The target is the UDP-N-acetylglucosamine transferase subunit ALG13 from Kickxellaceae.

Target sequence: MSVYVTVGTTGFDELIRTVSTRAFLQCLAARGFRRLCVQYGTSEEEFAQPRTESDAFGIAIESFDYTSHPQNYVEQADLVICHAGTGSILEALHSRKPTIVVVNRGLMDNHQCEIAQELARRGYLVAAEPCGLAEAISSGEYARLEPYPNANPQPIGEMLDEETTPL

Starting binder sequence: MSKMEELLKEAEKLKEEAKKNPNDREKRYEILKKMLRLSIIFMEEGTDEEFDKFLSIFASTLTNPNSQKLFVQVFKPEAIKEFLNQ

The predicted pose of the binder on its target:
């Protein structure tokens, strides 16, 4: 089983630091993950990869800064851990992958965070802060999520009707 | 100026036009359809940062709480294309 971690184009230092820890790697190994792929963007200096940590847990690690084809990594993953970028979230959900969205603590009133929190409230993904990521892995909640709805034009029509209907 | 930057400026103009015409149902409907067409381009060609900037503009155009709750369900290119072609 494999995990894909992605932070988009700008990076996410705290997330990359978190996925480099012994605690995180231990949680992955305990859940049967044996591959970790980390797309770190501008956060390369935060991706510390002690040989003894990955070797001790039997986890093969791949990492890179950017890709023009993120869908290939998402499709190969059994779990996606992503920043709160809406494009990354939707790609994981459309690919039917269990998804943990890691939200920076200071961004709770951002539209980006609002979308992630609403999807979590509906049960389509797990939302976590970096400090809660190891527990989110250990709990296994990502394996019990609601199915993300299939493509359907009806919500689009409903939204436009709501916006154009007089009070 | 890049293609995406030009499209973000277009989205801002559409937002301002919608705000100037709060009771014009037909104009608001056409503006929202134009926003949906833009969203396809951002989903297919934009970076996460560019798409999230666009979504912030689009979300701020919405005034009804029910439509804001529906907003999280609408960004599937195939569904948008199907809706716009009906």
């Amino acid at each position: 089983m494999s995990v894909y971690v992605t932070v988009g184009t700008t990076g996410f230092d705290e997330l990359i630091r978190t996925v480099s820890t012994r605690a995180f790697l231990q949680c992955l190994a305990a859940r049967g993950f044996r591959r970790l792929c980390v797309q770190y963007g501008t956060s390369e200096e935060e991706f510390a990869q002690p040989r003894t940590e990955s070797d001790a847990f039997g986890i093969a690690i791949e990492s890179f800064d950017y890709t023009s084809h993120p869908q290939n990594y998402v499709e190969q993953a059994d779990l996606v851990i992503c920043h709160a970028g809406t494009g990354s979230i939707l790609e994981a959900l459309h690919s039917r992958k269990p998804t943990i969205v890691v939200v920076n603590r200071g961004l709770m009133d951002n539209h980006q965070c609002e979308i992630a929190q609403e999807l979590a409230r509906r049960g389509y993904l797990v939302a976590a802060e970096p400090c809660g990521l190891a527990e989110a892995i250990s709990s296994g909640e990502y394996a019990r999520l609601e199915p993300y709805p299939n493509a359907n034009p009806q919500p689009i029509g409903e939204m436009l009707d709501e916006e154009t209907t007089p009070l | 100026m890049s293609k995406m930057e030009e499209l973000l400026k277009e989205a801002e103009k559409l937002k301002e036009e919608a705000k100037k015409n709060p009771n014009d149902r037909e104009k608001r409907y056409e503006i929202l359809k134009k926003m949906l067409r833009l969203s396809i381009i951002f989903m297919e060609e934009g970076t996460d940062e560019e798409f999230d900037k666009f979504l912030s503009i689009f979300a701020s155009t919405l005034t009804n709480p029910n439509s804001q709750k529906l907003f999280v369900q609408v960004f599937k290119p195939e569904a948008i294309k199907e809706f716009l072609n009906q």

All structures and binding effects described here are computed predictions, not experimental measurements.

## Candidate 1: position 49

The binder mutation is E to W at position 49, in helix 3, where E49 only grazes target T10. It is predicted to be harmless but no help, and the starting design remains the running best. W49 finds no stable partner, so its large ring probably adds little to the interface.

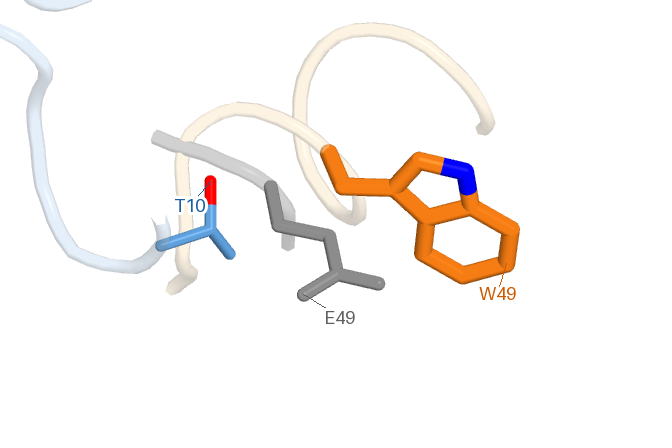
E to W at position 49 near target T10, with the old side chain gray, the new one orange and target residues blue. Each close-up shows one of several predicted models, with close polar atoms joined by dashes; the discussion ignores those that don't recur across predictions.

## Candidate 2: positions 28, 62 and 75

This candidate combines R to M at position 28, L to D at 62 and F to Y at 75. R28, in helix 2, forms a salt bridge with target E163, loop residue L62 rests against target M159 and E163, and F75, in helix 4, brushes target L90 and H94. The set is predicted to diminish binding and is dropped. Although Y75 meets target L90, M28 loses the salt bridge and D62 brings a negative charge near target E163, both plausible costs.

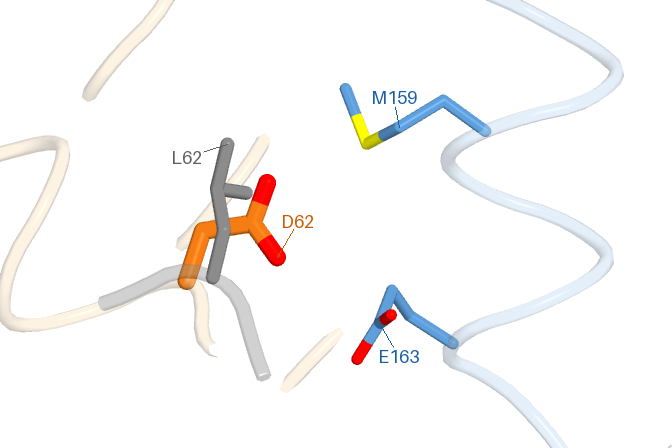
L to D at position 62, beside target M159 and E163.

## Candidate 3: positions 52, 62 and 64

The mutations are D to T at position 52, L to M at 62 and N to H at 64. D52, in helix 3, hydrogen-bonds to target T86 and Q112. In the loop, L62 touches target M159 and E163, and N64 bonds to target E162 and E163. A large loss of binding is predicted, and none is kept. The binder cannot be placed reliably, so the cause is unresolved.

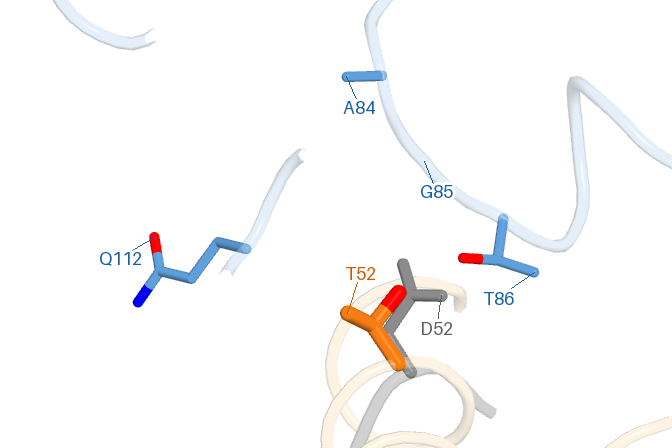
D to T at position 52, with target A84, G85, T86 and Q112.

## Candidate 4: positions 36 and 67

L to Q at position 36 accompanies S to H at 67. L36, in helix 2, lies against target I156 and L160, while S67, in helix 4, touches target M159 and hydrogen-bonds to E163. The pair is predicted to be very harmful and is discarded. No dependable binding arrangement emerges. A polar amide may suit the hydrophobic patch poorly, or histidine may crowd the serine's site.

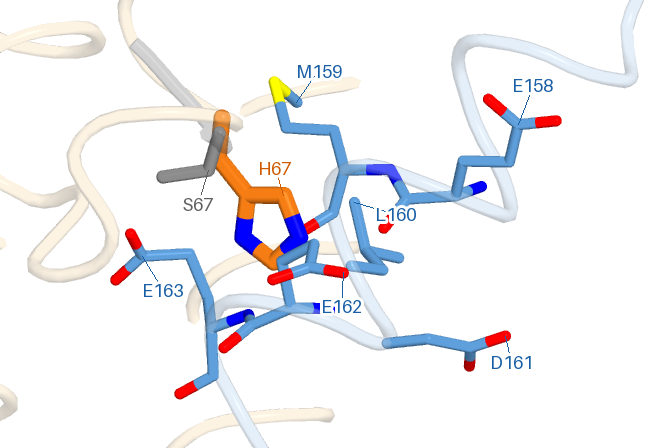
S to H at position 67, overlaid on the earlier design's pose, with target E158 through E163.

## Candidate 5: positions 48 and 62

D to S at position 48 is paired with L to F at 62. D48, in helix 3, hydrogen-bonds to target H83 and S88, and L62 contacts target M159 and E163. Predicted binding diminishes, so the running best stands. F62 keeps both partners, whereas S48 merely touches target G87. The missing hydrogen bonds are a likely cause, though neither mutation is tested alone.

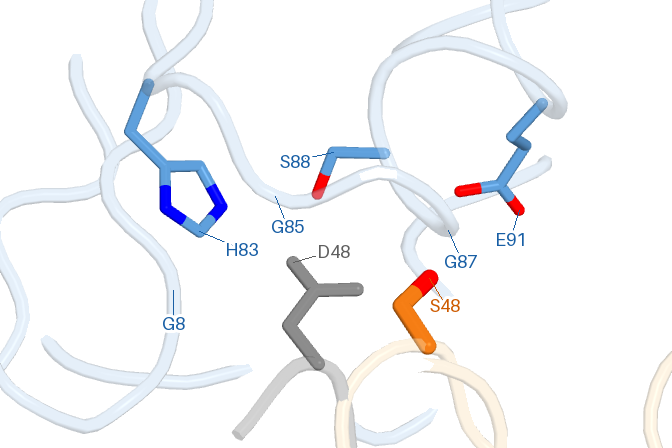
D to S at position 48, with target H83, G85, G87 and S88.

## Candidate 6: positions 48, 64 and 83

This candidate carries D to R at position 48, N to H at 64 and F to M at 83. D48 bonds to target H83 and S88, and N64 to target E162 and E163. Binder F83, in helix 5, covers target I156, G157 and L160. The combination is predicted to diminish binding sharply and is set aside. Its placement is uncertain, but a long, positive arginine is unlikely to reproduce the aspartate's bonds.

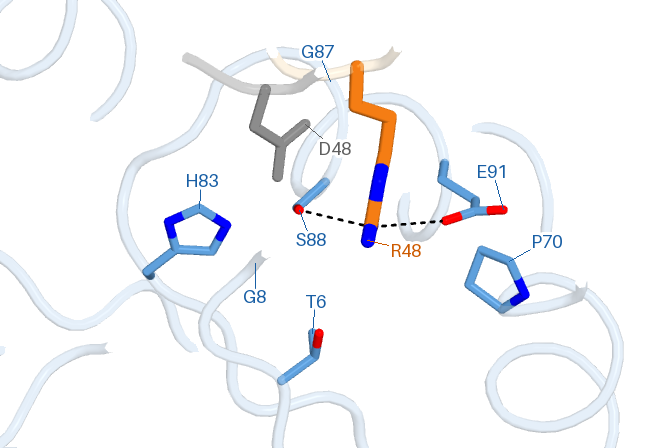
D to R at position 48, with target H83, G87, S88 and E91.

## Candidate 7: positions 59 and 75

The mutations are A to E at position 59, in helix 3, and F to I at 75. A59 has no lasting target contact, and F75 only skims target L90 and H94. The pair is predicted to boost binding, and this candidate becomes the running best. I75 nestles against target L90 and I115, while E59 sits near the like-charged target E114. Better hydrophobic packing may outweigh that repulsion, but the two effects are not separated.

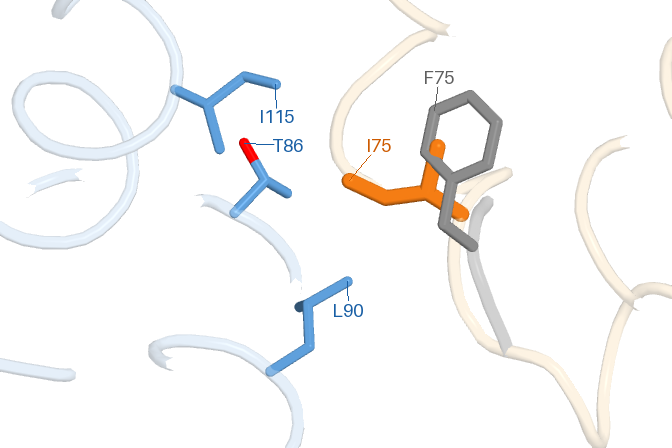
F to I at position 75, with target T86, L90 and I115.

## Candidate 8: position 48

D to I at position 48 replaces a residue that hydrogen-bonds to the target's H83 and S88 side chains and G87 and S88 backbone. It is predicted to be severely harmful and is rejected. No trustworthy complex results. Isoleucine's side chain cannot hydrogen-bond, which suggests that the aspartate is an anchor, consistent with the serine and arginine candidates.

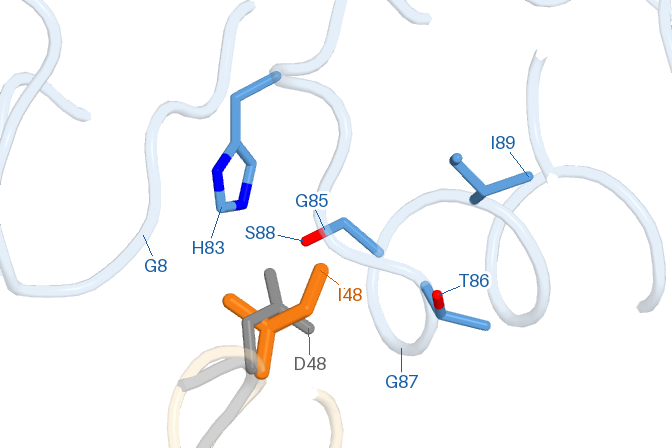
D to I at position 48, overlaid on the earlier design's pose, with target H83 and G85 through I89.

## Candidate 9: positions 28, 51 and 73

R to Y at position 28 joins F to W at 51 and Q to M at 73. R28 pairs with target E163, F51 in helix 3 lies over target T86, G87 and L90, and Q73 in helix 4 touches target P155. The set is predicted to be harmful and is not retained. Y28 hydrogen-bonds to target E163 without a salt bridge, W51 keeps only target T86, and M73 shifts to target R122. Lost charge pairing and reduced hydrophobic packing could both contribute.

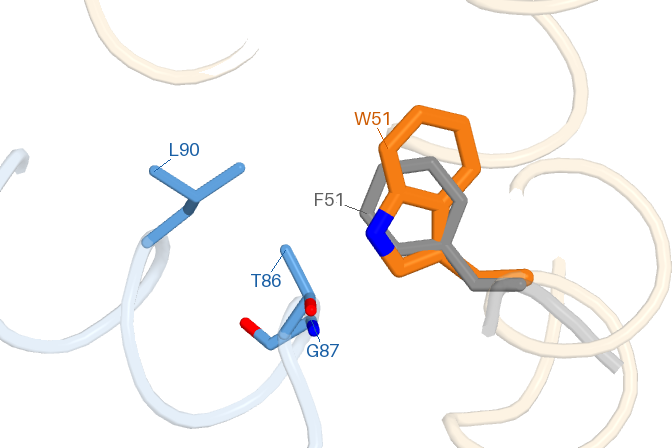
F to W at position 51, with target T86, G87 and L90.

## Candidate 10: position 32

L to I at position 32 alters a helix 2 residue that contacts target L160 and E163. Predicted binding is essentially unchanged, and the running best keeps leucine. I32 reaches the same partners, suggesting that this site accepts either branching pattern.

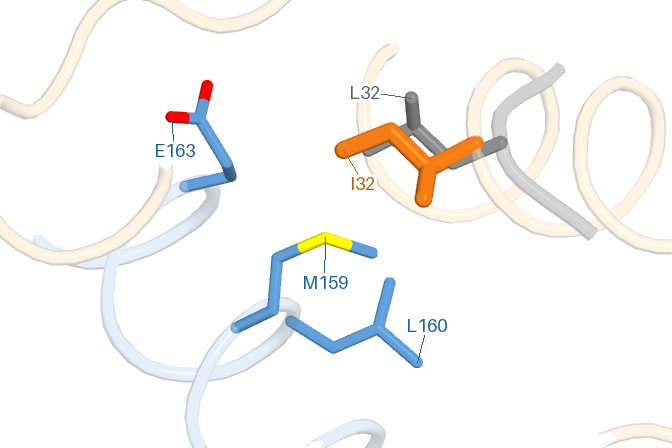
L to I at position 32, with target M159, L160 and E163.

## Candidate 11: positions 67 and 73

S to N at position 67 comes with Q to K at 73. S67 hydrogen-bonds to target E163, and Q73 rests on target P155. Together they are predicted to diminish binding, and neither is carried forward. N67 preserves the hydrogen bond and touches target M159, while K73 approaches the positive target R122. Repulsion may contribute, although contacts also shift elsewhere.

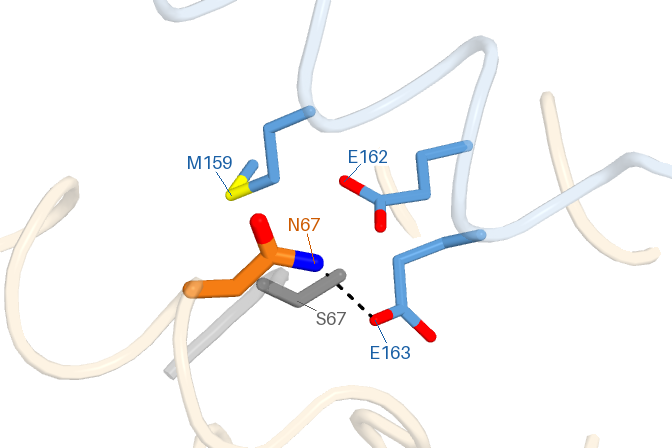
S to N at position 67, with target M159, E162 and E163.

## Candidate 12: position 62

The single mutation is L to V at position 62, where leucine spans target M159 and E163. It is predicted to be harmful, so leucine stays. V62 retains only target E163, and binder I75 loses target I115. Valine is probably too short to reach the methionine.

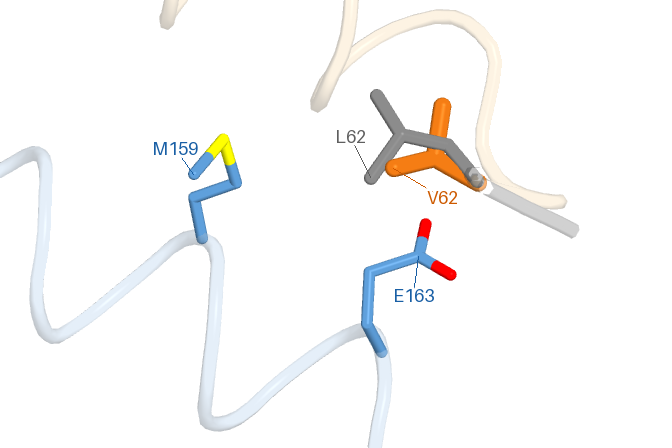
L to V at position 62, beside target M159 and E163.

## Candidate 13: position 76

K to N at position 76 changes a loop residue that leans on target Y148 and hydrogen-bonds to the backbone of target P149. The mutation is predicted to be helpful and enters the running best. N76 hydrogen-bonds to target H94 and fits against it and target A151. The shorter, neutral amide may suit this site better than a flexible lysine.

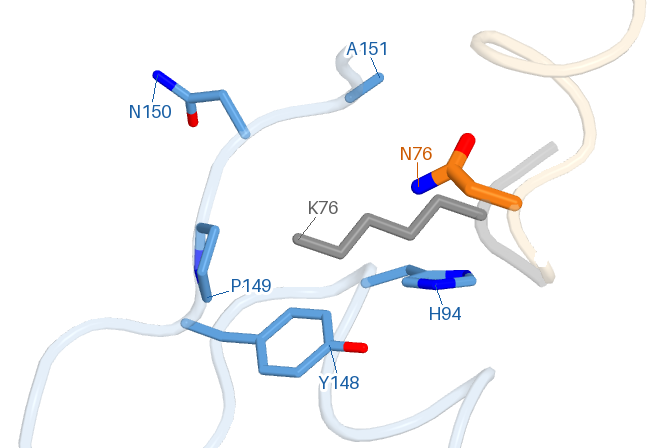
K to N at position 76, with target H94 and Y148 through A151.

## Candidate 14: positions 28, 62 and 75

The mutations are R to E at position 28, L to Q at 62 and I to V at 75. R28 pairs with target E163, L62 contacts target M159 and E163, and I75 touches target L90. Predicted binding diminishes greatly, and the set is dropped. E28 now faces the like charge of target E163, Q62 loses target M159, and V75 retains its partner. Charge reversal and lost packing probably combine.

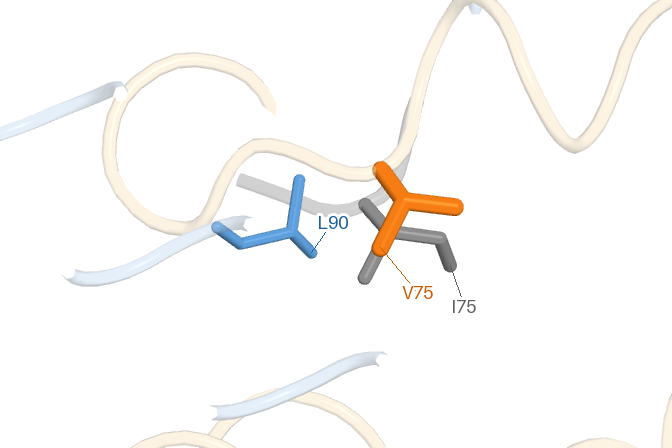
I to V at position 75, beside target L90.

## Candidate 15: positions 64 and 73

N to P at position 64 is combined with Q to K at 73. The N64 backbone hydrogen-bonds to target E163, and Q73 touches target P155. The pair is predicted to be very harmful, leaving the running best unchanged. K73 forms a salt bridge with target E162, but P64 disengages and binder S67 loses its bond to target E163. Proline lacks a backbone NH and may distort the loop, although lysine's share is unknown.

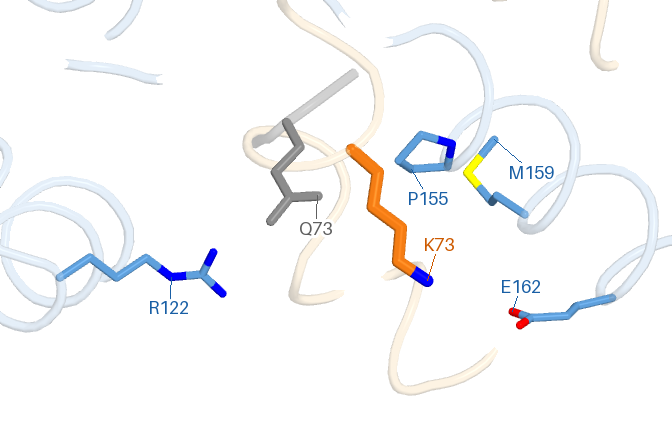
Q to K at position 73, with target R122, P155, M159 and E162.

## Candidate 16: positions 18, 29 and 43

This candidate carries A to Y at position 18, Y to R at 29 and M to F at 43. A18, in helix 1, has no stable target partner. In helix 2, Y29 touches target L160 and T164, and M43 touches target L90. The three together are predicted to boost binding and join the running best. Y18 hydrogen-bonds to target E163, R29 keeps target L160 while forming a salt bridge with D161, and F43 covers target G87 and L90. Each addition is plausibly useful, but none can be credited alone.

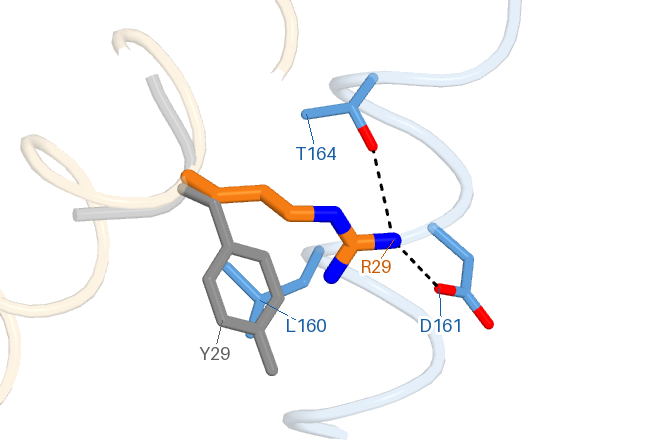
Y to R at position 29, with target L160, D161 and T164.

## Candidate 17: position 63

T to K at position 63 changes a loop residue that bonds to target E163 through both backbone and side chain. The predicted effect is neutral, and threonine is retained. K63 keeps only the backbone bond, suggesting that the side-chain bond is dispensable.

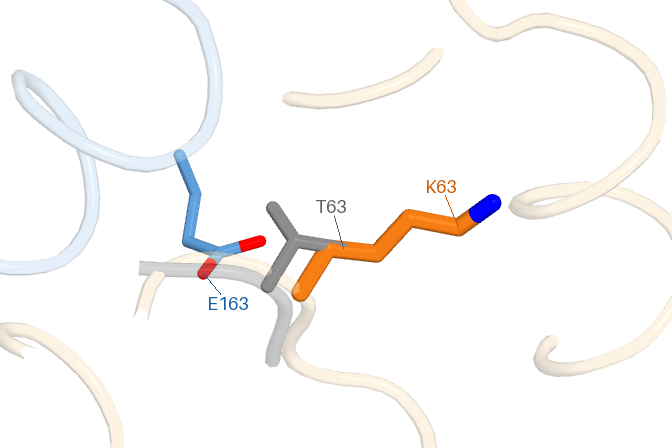
T to K at position 63, beside target E163.

## The overall best design

Candidate 16 is the overall best and is predicted to bind far better than the starting design. It carries its own Y18, R29 and F43, along with E59 and I75 from candidate 7 and N76 from candidate 13.

Final binder sequence: MSKMEELLKEAEKLKEEYKKNPNDREKRREILKKMLRLSIIFFEEGTDEEFDKFLSIFESTLTNPNSQKLFVQVINPEAIKEFLNQ

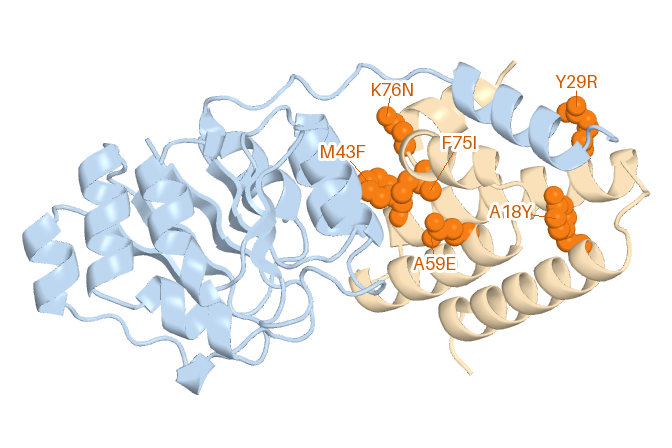
The final complex, with the target pale blue, the binder pale orange and side chains that differ from the start as orange spheres.

## What the target wants from a binder

The predictions favor aspartate at binder position 48, hydrogen-bonded to target H83, G87 and S88. Nearby, binder D52 bonds to target T86, and binder F43 and F51 cover target G87 and L90. Asparagine is preferred over lysine at position 76, facing target H94.

Along the target helix bearing I156, M159 and L160, the predictions favor hydrophobic binder residues, most clearly L62, accompanied by L32, L36 and F83. That helix's acidic D161, E162 and E163 are met by binder arginines at 28 and 29 and by hydrogen-bond donors at 18, 63, 64 and 67. Single mutations support the preferences at 48, 62 and 76, while the rest depend on combined mutations or modelled contacts.

The predictions argue against replacing D48 or shortening L62 and, less directly, against acidic residues near target E163, proline or histidine at 64, and lysine at 73. Positions 32, 49 and 63 tolerate the substitutions tried, with no predicted gain.